# Shaping a nanobody against Csm2

Our target is the CRISPR system Cms protein Csm2 from Bacteroidota, possibly a single domain of it: MPTKIHPSILTNGITDVEPFREWGQHLATARDEKGRDAKLTTAQIRKFFGEVKKIQADFENKKGEIILLTPKLAYAVGRDKGKIGLKSLYDLLTPLIAEINKDKARFRVFVQVFEAIVAYHKEFVKE

And here is our starting nanobody, with 117 residues: QVQLQESGGGLVQPGGSLRLSCAASGFTDEILFSRWYRQAPGEEREFVAFILGGLGITNYADSVKGRFTISRDNGKNTLYLQMNSLKPEDTAVYFCVATTEGLDDSWGQGTQVTVSS

The site is mostly helical. It offers hydrophobic surface around the target's Val17, Phe49, Ala119 and Tyr120, along with charges at Arg46, Lys53, Lys122 and Glu123. All three nanobody CDRs reach it. We number each chain sequentially, without an antibody numbering scheme.

Keep in mind that every structure and outcome here is computed, and none has been tested experimentally. Each variant is built on the running best and compared with it.

## The contacts at Arg46 and Val17

Let's begin in CDR3 with D104Y. For this variant, the interface is predicted to bind better. The binder's Asp104 forms a salt bridge with the target's Arg46, whereas tyrosine lies against that residue, as aromatic rings often do with arginine. This seems a workable substitute for charge pairing, even though the binder's Leu55 loses contact with the target's Ile14. We carry Tyr104 forward.

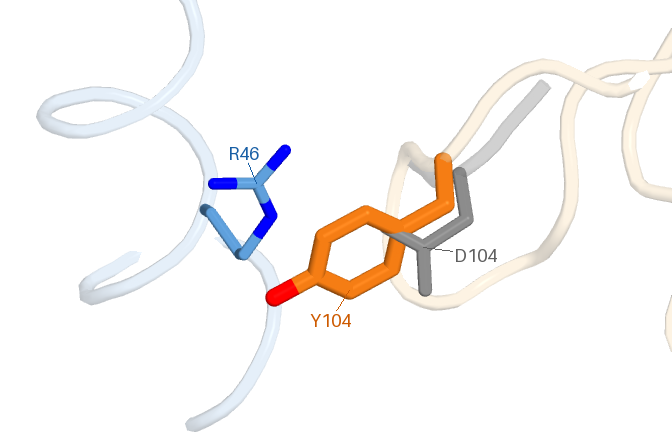
D104Y beside the target's Arg46, with the old side chain in gray, the new one in orange and the target in blue. Only one of the repeated predictions is pictured each time, with dashes for its possible hydrogen bonds; a bond that most other predictions lack is treated as absent in the text.

Next is I57L, in CDR2. Its predicted affinity, set against the running best, comes out ahead. Isoleucine touches the target's Val17; leucine keeps that contact and adds the target's Tyr120, while the binder's Leu55 returns to Ile14. Moving the branch one carbon outward probably suits this hydrophobic patch. Leu57 stays.

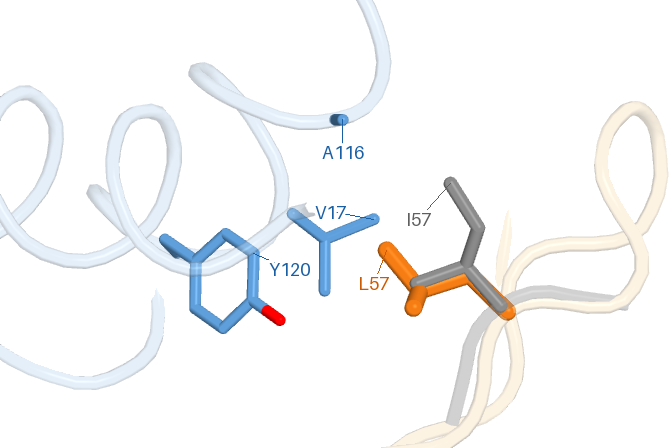
I57L with the target's Val17, Ala116 and Tyr120.

## Around the helix bearing Ala119 and Lys122

Now we pair N59L in CDR2 with G102E in CDR3, and modelled binding is greatly diminished. Leucine keeps the asparagine's contact with the target's Tyr120 but cannot make its hydrogen bond to Glu123. Position 102 retains its backbone hydrogen bond to the target's Arg46, yet neighboring Leu103 loses its own, along with its contact with Ile45. New polar contacts with the target's Glu123 and Lys122 apparently fail to compensate. We cannot apportion the loss between the substitutions, and keep neither.

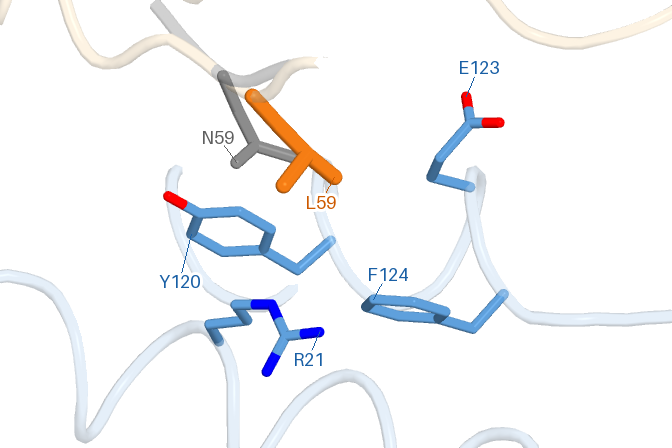
N59L with the target's Arg21, Tyr120, Glu123 and Phe124.

With F50G, in CDR2, the interface is expected to bind far worse. The binder's Phe50 covers the target's Ala119 and Tyr120, and glycine makes no lasting contact. The binder's Leu55 and Leu57 also let go of Ile14 and Tyr120, respectively, although its Phe33 picks up Val118. The ring probably supports the surrounding loop as well as burying surface, so we retain it.

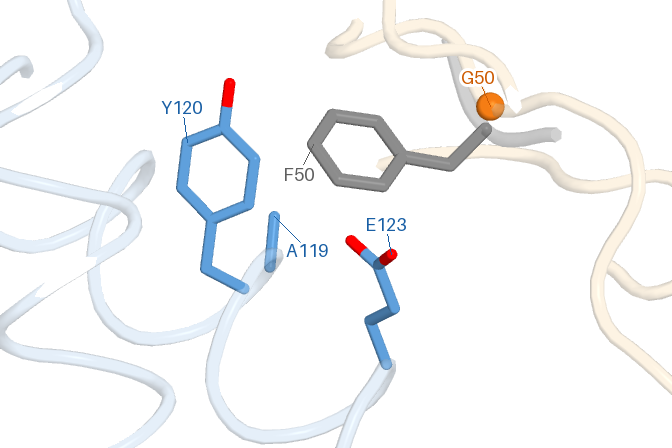
F50G with the target's Ala119, Tyr120 and Glu123.

Take R35W, in CDR1. Its computed affinity comes out behind. Arginine sits against the target's Lys122, positive beside positive. Tryptophan removes that pairing and touches Ala119, Lys122 and Glu123, while the binder's Phe33 gains Val118. That all sounds favorable, so the contacts don't explain the loss. Arg35 remains in the running best.

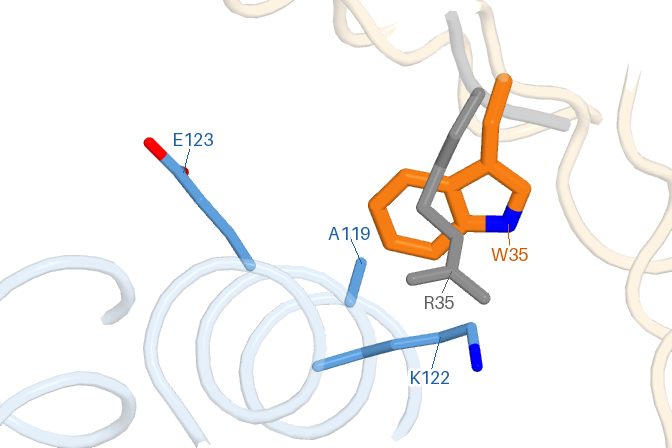
R35W with the target's Ala119, Lys122 and Glu123.

We combine F33I in CDR1 with L57A in CDR2; predicted binding is sharply diminished. Isoleucine keeps the phenylalanine's contact with the target's Ala119 but loses Lys122. Alanine gives up Tyr120 and only grazes Val17. Elsewhere, the binder's Phe50 gains Glu123, but its Leu52 leaves Glu115 and its Leu103 loses the hydrogen bond to Arg46. Shrinking both side chains may loosen the fit, though this variant cannot separate their effects. We discard it.

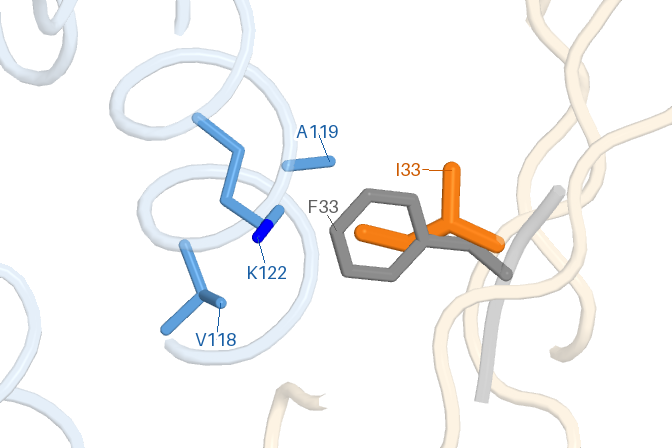
F33I with the target's Val118, Ala119 and Lys122.

## CDR3 and the positive charges

For the variant with T99K and L103D, both in CDR3, the interface is predicted to bind far worse. No reliable bound arrangement emerges, so we reason from the old contacts. The binder's Leu103 nestles among the target's Ile45, Arg46, Phe49 and Val118, largely nonpolar surroundings that should suit aspartate poorly. Its Thr99 just brushes the target's Lys122, where another lysine might be repelled. Either could matter, and we keep neither.

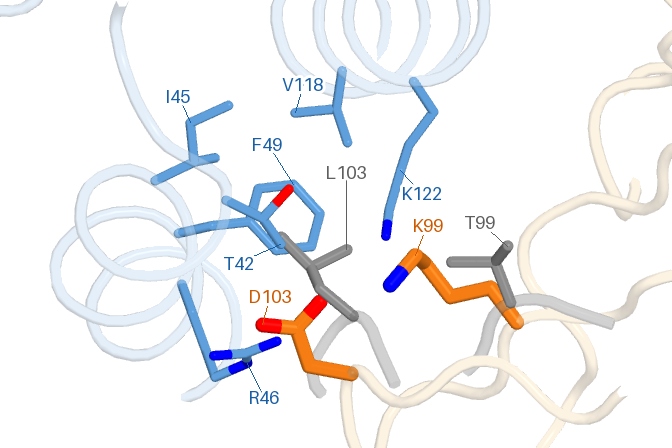
L103D and T99K laid onto the earlier design's pose, with the target's Thr42, Ile45, Arg46, Phe49, Val118 and Lys122.

Further along the loop comes D105Y, whose predicted affinity falls far behind. The binder's Asp105 makes a salt bridge with the target's Lys122, and with tyrosine the complex can no longer be placed with confidence. I would infer that the negative charge matters here, though added bulk may also contribute. Asp105 stays.

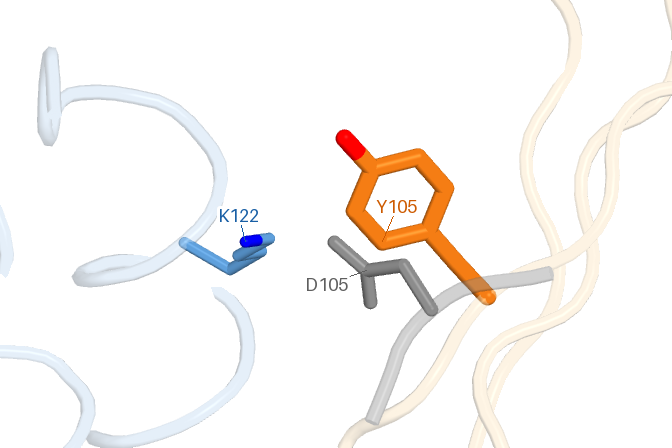
D105Y beside the target's Lys122.

Back in CDR1, we try R35K, and computed binding is greatly diminished. Arginine rests against the target's Lys122, while the lysine variant yields no trustworthy binding geometry. Both residues are positive, so net charge cannot explain the difference; perhaps arginine's flat, spread-out charge is easier to accommodate. We set this variant aside.

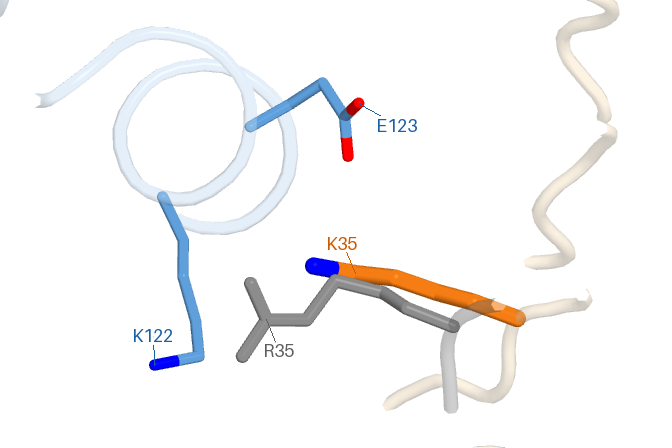
R35K with the target's Lys122 and Glu123.

With G102R, in CDR3, the interface is expected to bind about the same. Glycine and arginine both hydrogen-bond to the target's Arg46 through the backbone, and the long side chain adds no contact. Presumably it points away from the target. We stay with Gly102.

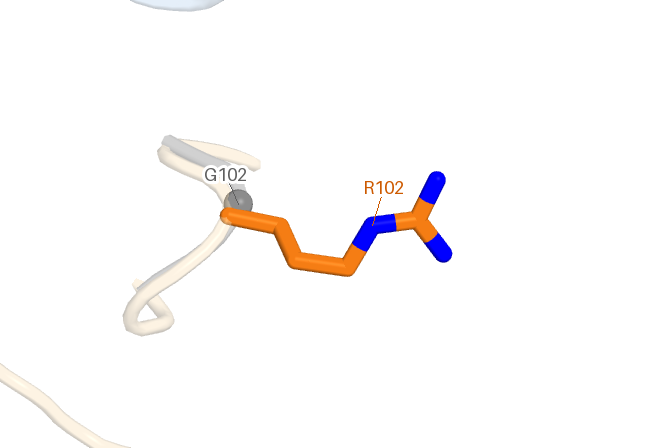
G102R, with no target residue close enough to be drawn.

Next door is E101A, and its modelled affinity comes out behind. The binder's Glu101 lies along the target's Lys53 and forms a salt bridge with it. Alanine loses both interactions and merely skims Phe49, which plausibly accounts for the drop. We keep glutamate.

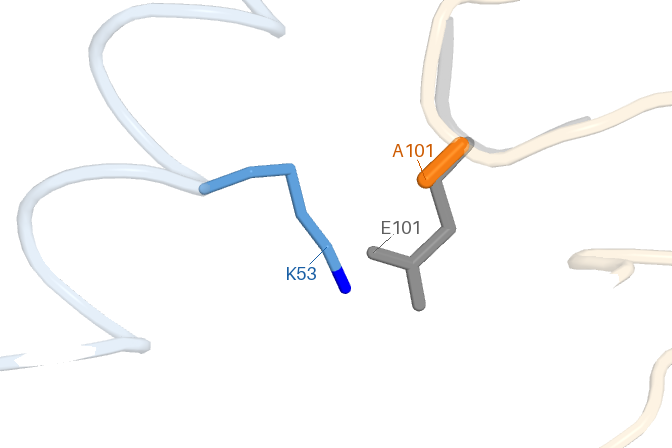
E101A near the target's Lys53.

At the same position, with E101P, predicted binding is greatly diminished. Proline likewise trades Lys53 for a faint touch on the target's Phe49. Elsewhere, the binder's Phe33 gains Val118, and its Leu103 gains a backbone hydrogen bond to Lys122. Because the loss is larger than with alanine, I suspect proline also constrains the loop unfavorably. Glu101 stays.

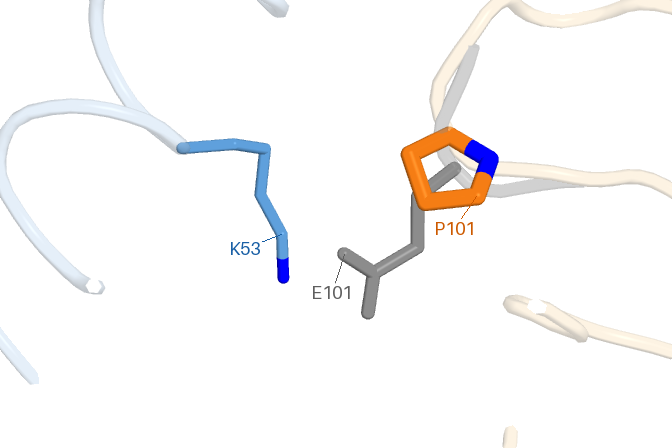
E101P near the target's Lys53.

## CDR1 and its flanking contacts

Now consider F33I together with R35W. For this variant, the interface is predicted to bind better. The binder's Ile33 holds the target's Ala119 and releases Lys122. Trp35 lies against Lys122 and Glu123 without arginine's like charge, and the binder's Thr99 now settles against Lys122 too. Remember that R35W alone was unfavorable, so isoleucine helps when tryptophan is present, perhaps by making room for it. We have no test of F33I alone. Both substitutions go forward.

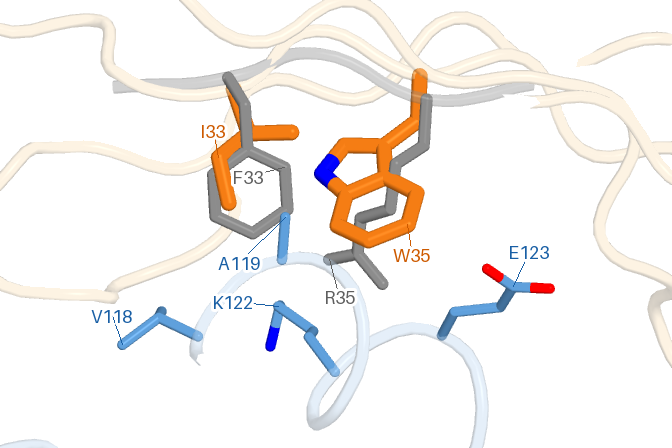
F33I and R35W with the target's Val118, Ala119, Lys122 and Glu123.

On this background we make the reversion Y104D, and predicted affinity comes out about even. The ring contact with the target's Arg46 becomes a salt bridge again. Tyrosine's earlier advantage thus seems to depend on the rest of the design, in a way these contacts don't reveal. We keep Tyr104.

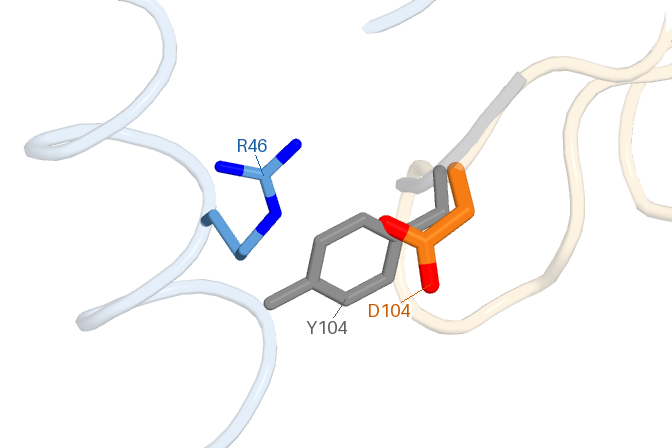
Y104D beside the target's Arg46.

In CDR2 we try L57V, and modelled binding is diminished. Valine still touches the target's Val17 but loses Tyr120. Isoleucine and alanine also missed that ring, which suggests that leucine's reach is what counts. Leu57 stays.

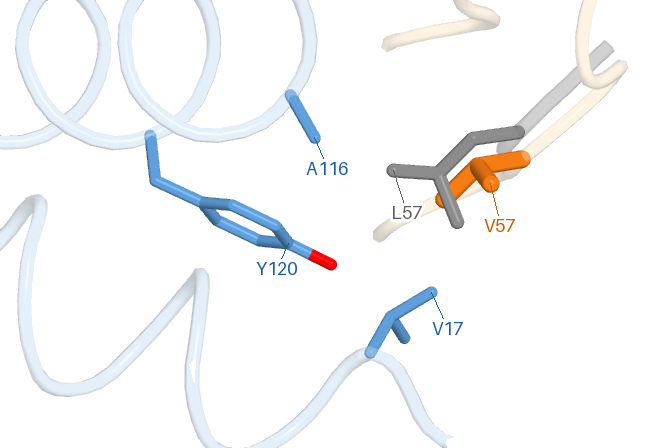
L57V with the target's Val17, Ala116 and Tyr120.

## What this target asks of a binder

Our best design carries F33I, R35W, I57L and D104Y: QVQLQESGGGLVQPGGSLRLSCAASGFTDEILISWWYRQAPGEEREFVAFILGGLGLTNYADSVKGRFTISRDNGKNTLYLQMNSLKPEDTAVYFCVATTEGLYDSWGQGTQVTVSS

It is predicted to bind far better than the starting nanobody, with a confidently modelled interface.

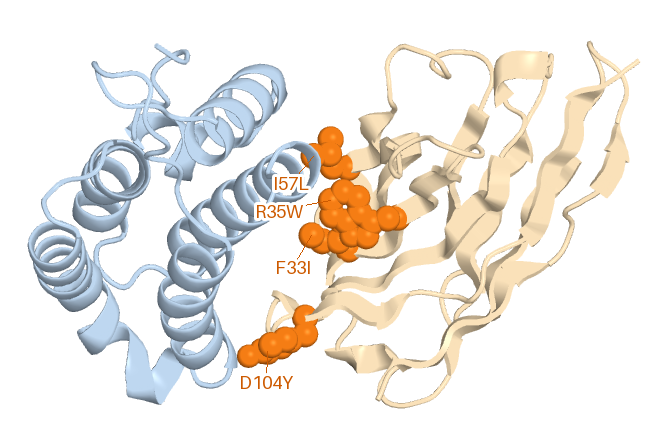
The final complex, with the target pale blue, the binder pale orange and side chains that differ from the start as orange spheres.

So what do the predictions favor? They favor hydrophobic coverage: the binder's Phe50 over the target's Ala119 and Tyr120, and its Leu57 spanning Val17 and Tyr120. Beside Ala119 and Lys122, they favor the binder's Ile33 and Trp35 as a pair. Its Leu103 among Ile45, Phe49 and Val118, and its Asn59 bonded to Glu123, also look worth keeping, though each was changed only alongside another residue.

They also favor acidic binder residues at 101 and 105, facing the target's Lys53 and Lys122. Position 104 accepts tyrosine or aspartate against Arg46 in the final background, and position 102, which binds through its backbone, tolerates arginine. The changes to avoid, on these predictions, are shrinking 50 or 57, removing either of those acids, proline at 101, lysine at 35, and tryptophan at 35 while phenylalanine remains at 33.